The binder covered a mostly helical surface of a bacterial RidA family protein, where nonpolar side chains lay among polar and charged ones. The starting design, a 63-residue minibinder, faced this surface with several strands and loops.

Target sequence: MNFINTVEAPMPEGAYAQATYSNGFVFVSGQLPLTKEGSLVEGVSTQTQQSLINIQAILADKGLSKESVMKVQIFTTDLSAFAEINDVYQTFFGEHTPARAVVEVSALPKGACVEIDAVAVYEDGL

Starting binder: RLPRGVVEQTEIPLPDDLILALNRIPSGNIVPWVRRADDPDDLFAPTAELDPEGRVIALRIYR

Predicted complex (target, then binder):
Amino acid sequence: MNFINTVEAPMPEGAYAQATYSNGFVFVSGQLPLTKEGSLVEGVSTQTQQSLINIQAILADKGLSKESVMKVQIFTTDLSAFAEINDVYQTFFGEHTPARAVVEVSALPKGACVEIDAVAVYEDGL
Amino acid sequence: RLPRGVVEQTEIPLPDDLILALNRIPSGNIVPWVRRADDPDDLFAPTAELDPEGRVIALRIYR
Repeated sequence: MNFINTVEAPMPEGAYAQATYSNGFVFVSGQLPLTKEGSLVEGVSTQTQQSLINIQAILADKGLSKESVMKVQIFTTDLSAFAEINDVYQTFFGEHTPARAVVEVSALPKGACVEIDAVAVYEDGL
Repeated sequence: RLPRGVVEQTEIPLPDDLILALNRIPSGNIVPWVRRADDPDDLFAPTAELDPEGRVIALRIYR
């Protein structure tokens, strides 16, 4: 099992990796909307943006793009903001349409309103 | 010609062939993106500095 560790995304503060990869799949850990310096951005739209950019930065460490993403999970503390989350999400992915789940949770770490994880695919030779 | 999820866009050229795209979404909020001029799909967010009311007073391009 292989790991991704890039300074272009927030460093993990616990017993987990930014991502793991093996057998053609990359599993990206849930991204809180932190800058790579560790600051929580404010606002649901900005948080959605930051979480997606963190995923992109993690994948880019292995030469993968958002086009490699096949599954996304979005966790939010406020599902009434779904339309705003979705608007940012659509800008980020453009014509690419990964499988997706969106669920409301009672809380997220660090007081975040959004957390996003992803599964991506890669070809041999990473 | 607008990205998906965007109702209005203002683009501002930046140094090093970057573009700041200020995207208004249907809620009325402005979401800033940065992209390379030659790669519209390589989006990233600028780092924002906020005043005490949470308004953006400066943007830094993160490399």

All structures were computer models, and every effect on binding was an estimate that had not been tested by experiment. Each candidate carried two mutations in the binder and was compared with the template, the best design up to that point.

## Candidate 1

The mutations p.Ile25Tyr and p.Pro46Ala gave a large predicted gain. On strand 2, Ile25 had rested on target Glu84 and Asp87, whereas the larger Tyr25 lay against Ser45, Glu84 and Val88, a mixed patch that plausibly suited its ring. Ala46, on strand 4, grazed the target where proline had made no steady contact. As the pose shifted, binder Arg4 traded backbone hydrogen bonds with target Thr91 for a salt bridge to Asp87. Both mutations entered the template.

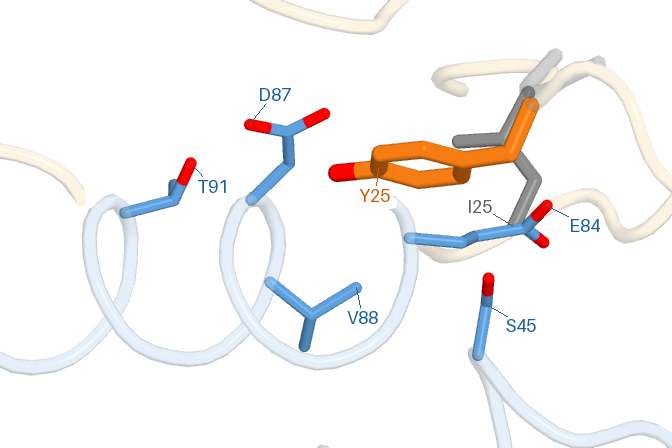
The p.Ile25Tyr site near target Ser45, Glu84 and Val88, with the old binder overlaid on the new pose (old side chain gray, new orange, target residues blue). Dashes in these pictures mark polar contacts in a single prediction; the text follows the consensus of the predictions, so the two can differ.

## Candidate 2

Combining p.Ala45Val with p.Ala46Tyr was predicted to be strongly deleterious, and no reliable pose emerged. Binder Ala45 had fitted against target Gln49, Ile53 and Phe92, so enlarging both alanines may have crowded the interface.

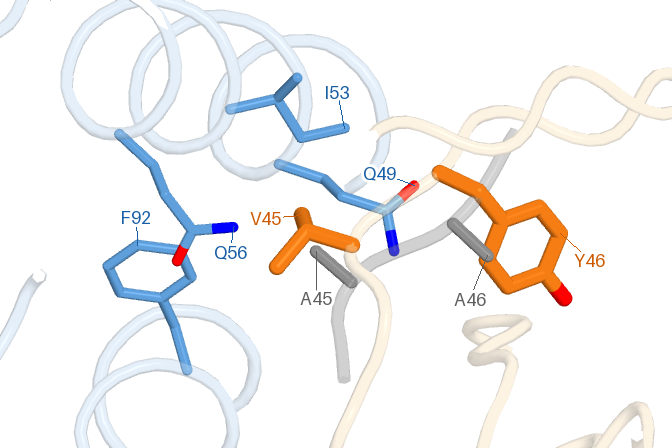
Mutations p.Ala45Val and p.Ala46Tyr beside target Gln49, Ile53 and Phe92.

## Candidate 3

With p.Tyr25Asn and p.Ala46Leu, the binder was expected to be much weaker. The short, polar Asn25 reached only target Asp87, giving up the ring's broader packing, while Leu46 merely brushed Gln49. The pose moved, and binder Arg4 lost its salt bridge.

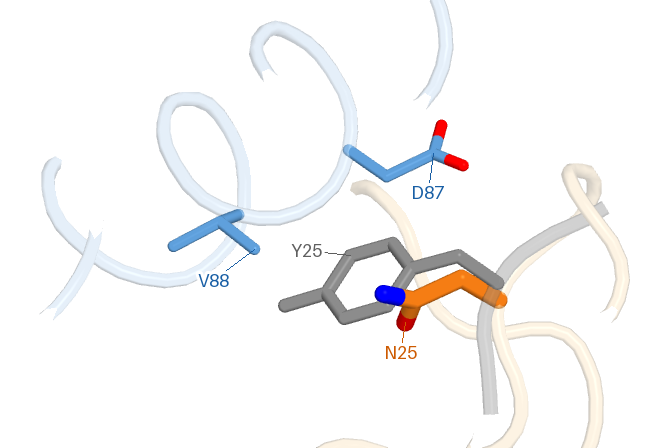
The p.Tyr25Asn site near target Asp87 and Val88, with the old binder overlaid on the new pose.

## Candidate 4

The pair p.Asn29Ser and p.Ile30Thr, on strand 3, was computed to be favorable and joined the template. Asn29 had hydrogen-bonded to the target backbone from Val44 to Thr46, yet Ser29 only skimmed that stretch. Position 30 stayed in light contact with target Thr46. These contacts did not explain the gain.

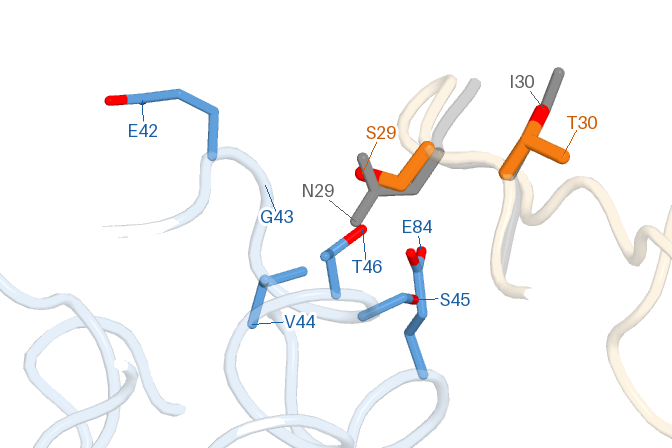
Mutations p.Asn29Ser and p.Ile30Thr beside target residues Glu42 to Thr46.

## Candidate 5

A large predicted loss followed p.Ser29Leu and p.Val31Ile. Leu29 pressed on target Gly43, and Ile31 added Thr46 to valine's contacts with Ser45 and Gln49. Binder Tyr25, however, lost target Ser45, suggesting that the added bulk interfered with a neighbor's packing.

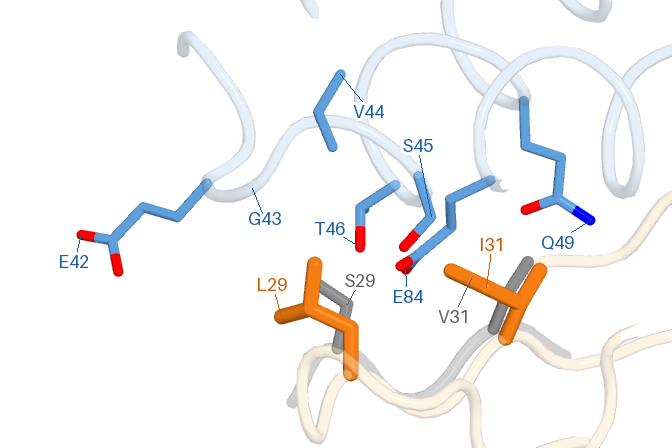
Mutations p.Ser29Leu and p.Val31Ile near target Gly43, Ser45, Thr46 and Gln49.

## Candidate 6

The candidate with p.Pro26Ile and p.Trp33Gln was predicted to bind far more weakly and could not be placed with confidence. On strand 3, Trp33 had covered target Gln49, Val88, Thr91 and Phe92, a largely nonpolar patch probably ill suited to glutamine. Pro26 had scarcely met the target but may have shaped its own loop.

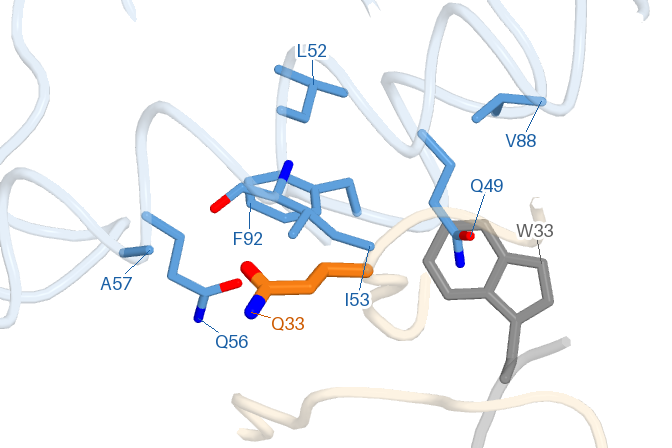
The p.Trp33Gln variant overlaid on the earlier pose, near target Gln49, Val88 and Phe92.

## Candidate 7

Together, p.Leu43Val and p.Tyr62Lys were computed to be highly unfavorable, leaving the pose uncertain. Leu43, in a loop, had leaned on target Thr91, and Tyr62, on strand 5, on Ile53. A shorter valine and a charged lysine presumably served these packing roles poorly.

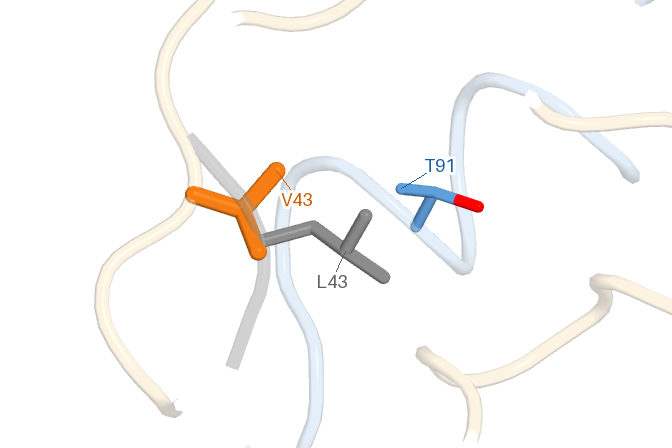
The p.Leu43Val mutation beside target Thr91.

## Candidate 8

Introducing p.Asn23Ser and p.Thr47Ile was predicted to be beneficial, and both were carried forward. Position 23, on strand 2, made no steady target contact before or after. On strand 4, Thr47 had grazed target Gln50 and Ile53, whereas Ile47 packed against Ile53, a natural hydrophobic pairing. Binder Arg4 also gained packing on target Gln90.

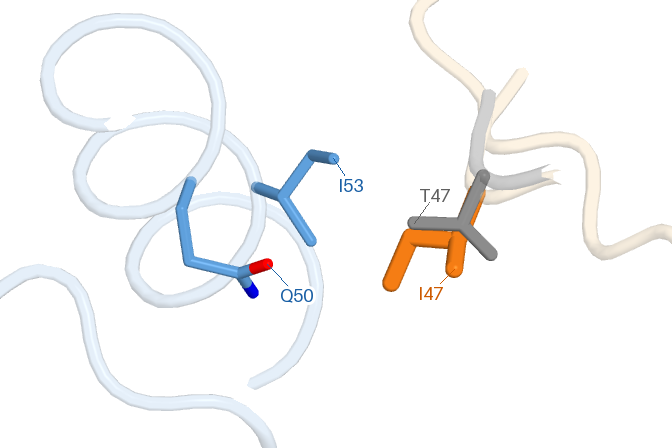
The p.Thr47Ile mutation beside target Gln50 and Ile53.

## Candidate 9

For p.Ser29Thr with p.Tyr62Thr, the predicted loss was large. Thr29 settled on target Ser45, but Thr62 lost the tyrosine's contact with Ile53. In the shifted pose, binder Tyr25 left target Ser45 and Glu84, so both ends of the interface had been disturbed.

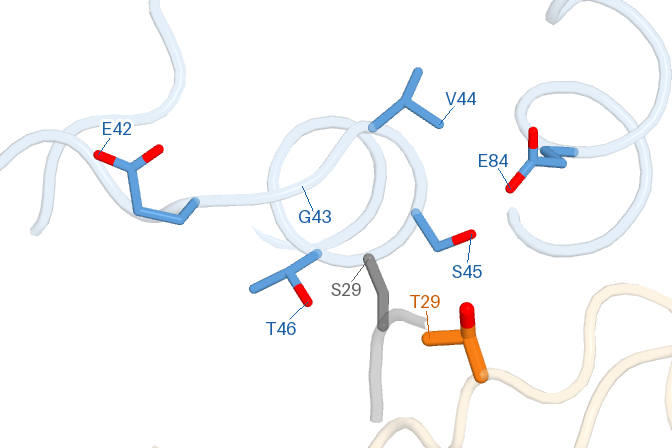
The p.Ser29Thr mutation near target Gly43, Ser45 and Glu84.

## Candidate 10

The mutations p.Pro15Glu and p.Ile47Thr were predicted to be neutral, and the template stood. Position 15, on strand 1, had no steady target contact either way, while Thr47 returned to grazing target Gln50 and Ile53. Unless Glu15 compensated, isoleucine had contributed less to candidate 8 than its packing suggested.

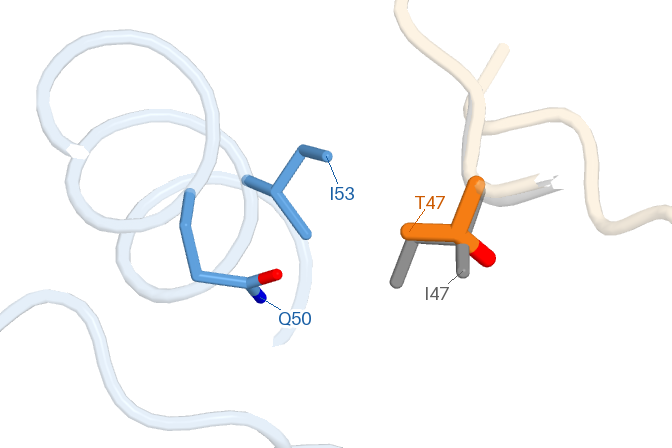
The p.Ile47Thr mutation beside target Gln50 and Ile53.

## Candidate 11

A weaker binder was expected from p.Ser27His and p.Arg63Leu, both in loops. His27 kept serine's hydrogen bonds to target Glu84 and added packing there. Leu63 made a backbone hydrogen bond to target Gln56, which arginine had only brushed. The contacts left the decline unexplained.

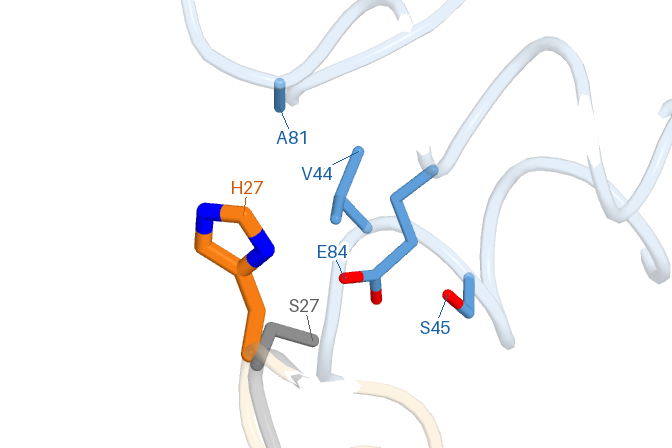
The p.Ser27His mutation near target Ser45, Ala81 and Glu84.

## Candidate 12

Pairing p.Ser29Leu with p.Arg60Tyr was computed to be strongly unfavorable. The binder adopted a different pose, with the hydrophobic Leu29 against the acidic target residues Glu84 and Asp87. On strand 5, Arg60 had formed a salt bridge with target Glu8, despite the nearby positive charge of Lys36. The uncharged Tyr60 made no steady contact.

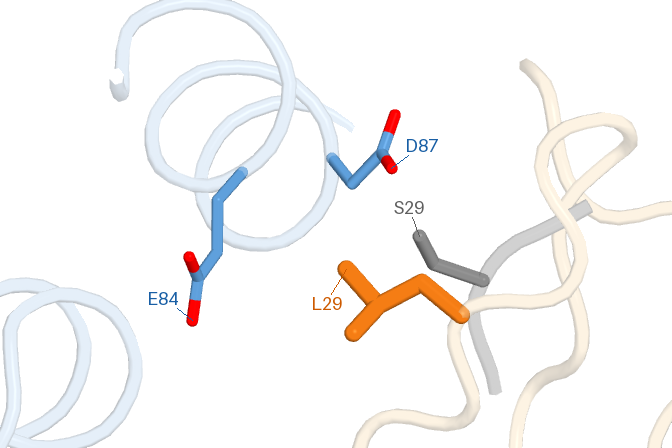
The p.Ser29Leu site near target Glu84 and Asp87, with the old binder overlaid on the new pose.

## Candidate 13

Much weaker binding was predicted for p.Val31Leu with p.Ala46Gln. Leu31 extended valine's contacts to target Thr46 and Val88, while Gln46 only skimmed Ile53 and Gln56. The pose shifted, and binder Tyr25 lost target Ser45, as it had with Ile31, hinting that space here was limited.

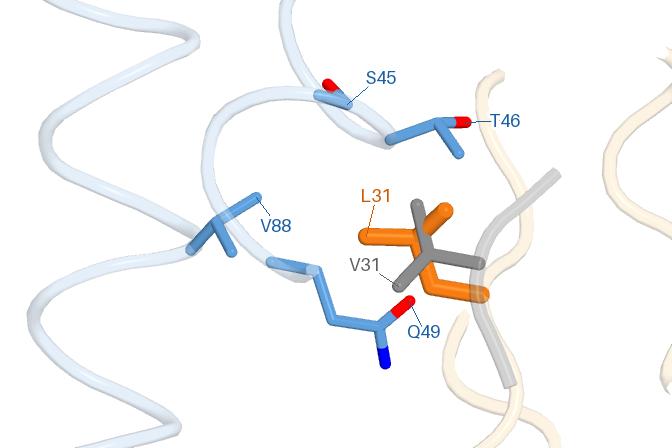
The p.Val31Leu mutation among target Ser45, Thr46, Gln49 and Val88.

## Candidate 14

The combination of p.Trp33Phe and p.Ala45Pro was predicted to be markedly deleterious. Phe33 retained three of tryptophan's partners but missed target Val88, suggesting that the smaller ring underfilled the patch. Pro45 exchanged target Gln49 for Phe92 and, lacking a backbone NH, may have strained its strand. The pose also moved.

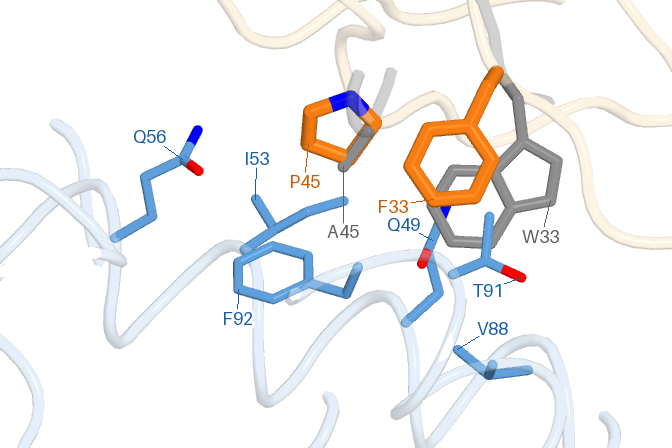
Mutations p.Trp33Phe and p.Ala45Pro near target Gln49, Ile53, Val88 and Phe92.

## Candidate 15

Making p.Arg4Lys and p.Ile47Phe brought a large predicted loss. Arg4, in a loop, had formed a salt bridge with target Asp87 and a hydrogen bond with Gln90. Lys4 kept the charge but paired with Glu95 in a shifted pose. Phe47 lost target Ile53 and only grazed Thr46, while binder Tyr25 and Ser27 lost contacts with target Glu84.

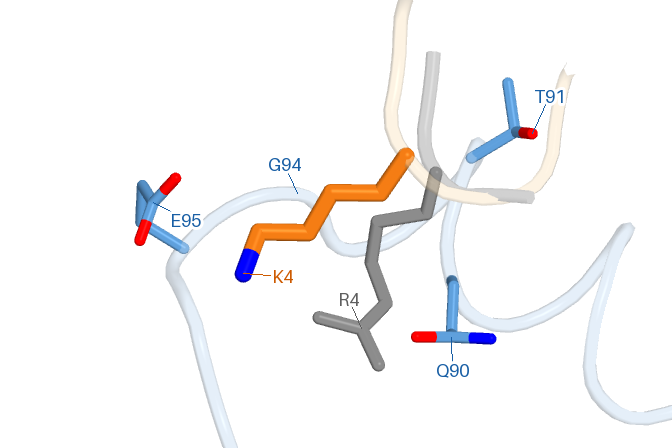
The p.Arg4Lys site near target Gln90, Thr91 and Glu95, with the old binder overlaid on the new pose.

## Candidate 16

The design bearing p.Gly5His and p.Tyr62Val was expected to be a far weaker binder. His5 packed on target Asp87, which glycine had hardly touched, and apparently displaced binder Arg4 from its packing on Asp87 and Gln90. Val62 kept target Ile53 and added Gln56, with no net predicted benefit.

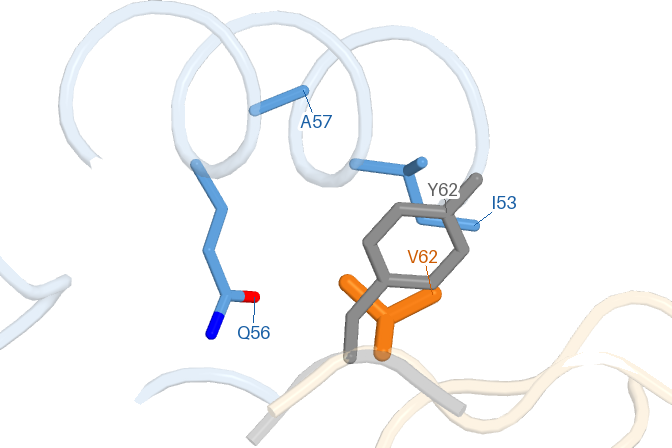
The p.Tyr62Val mutation beside target Ile53, Gln56 and Ala57.

## Candidate 17

Jointly, p.Ala45Thr and p.Ala46Thr were computed to be very unfavorable. Thr45 met target Ile53 and Phe92 but left Gln49, and Thr46 remained peripheral. Binder Tyr62 lost target Ile53, perhaps because the branched side chains hindered a close approach.

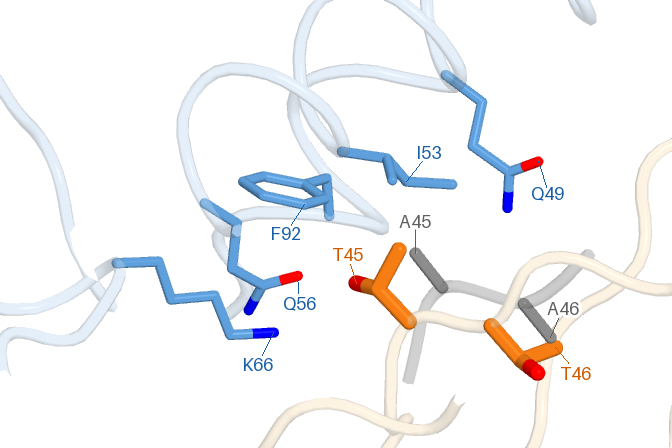
Mutations p.Ala45Thr and p.Ala46Thr near target Gln49, Ile53 and Phe92.

## Candidate 18

With p.Leu43Tyr and p.Tyr62Trp, binding was predicted to be much weaker. Trp62 spread across target Ile53, Gln56 and Ala57, but Tyr43 exchanged packing on Thr91 for a backbone hydrogen bond to Lys66. Binder Arg4 also lost packing on target Asp87, so the wider coverage may not have offset these losses.

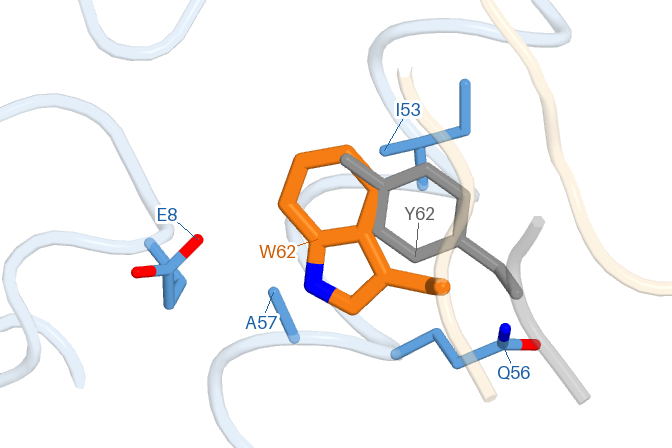
The p.Tyr62Trp mutation beside target Ile53, Gln56 and Ala57.

## What the predictions favored

Candidate 8 was the best design, with a confidently modeled interface and a large predicted gain over the start. It carried p.Asn23Ser, p.Ile25Tyr, p.Asn29Ser, p.Ile30Thr, p.Pro46Ala and p.Thr47Ile.

Final binder: RLPRGVVEQTEIPLPDDLILALSRYPSGSTVPWVRRADDPDDLFAAIAELDPEGRVIALRIYR

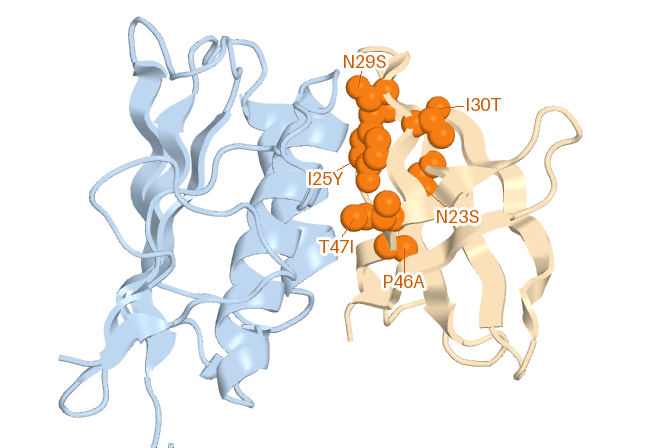
The whole final complex, with the target pale blue, the binder pale orange and side chains differing from the start as orange spheres.

Because mutations came in pairs, each positional preference remained an inference. The predictions favored two large aromatic anchors on the binder: Trp33 over target Gln49, Val88, Thr91 and Phe92, and Tyr25 over Ser45, Glu84 and Val88. Around them, binder Leu43 packed on target Thr91 and binder Tyr62 on target Ile53. Binder Ile47 also met Ile53, although threonine appeared tolerable there.

The target's acidic residues were matched by positive charges and hydrogen-bond donors, with binder Arg4 at Asp87, Arg60 at Glu8 and Ser27 at Glu84. Elsewhere the models favored compact binder side chains: serine at 29, valine at 31, and alanine at 45 and 46. They disfavored enlarging these, shrinking the anchors, or adding contacts at the expense of those already made by Arg4 and Tyr25.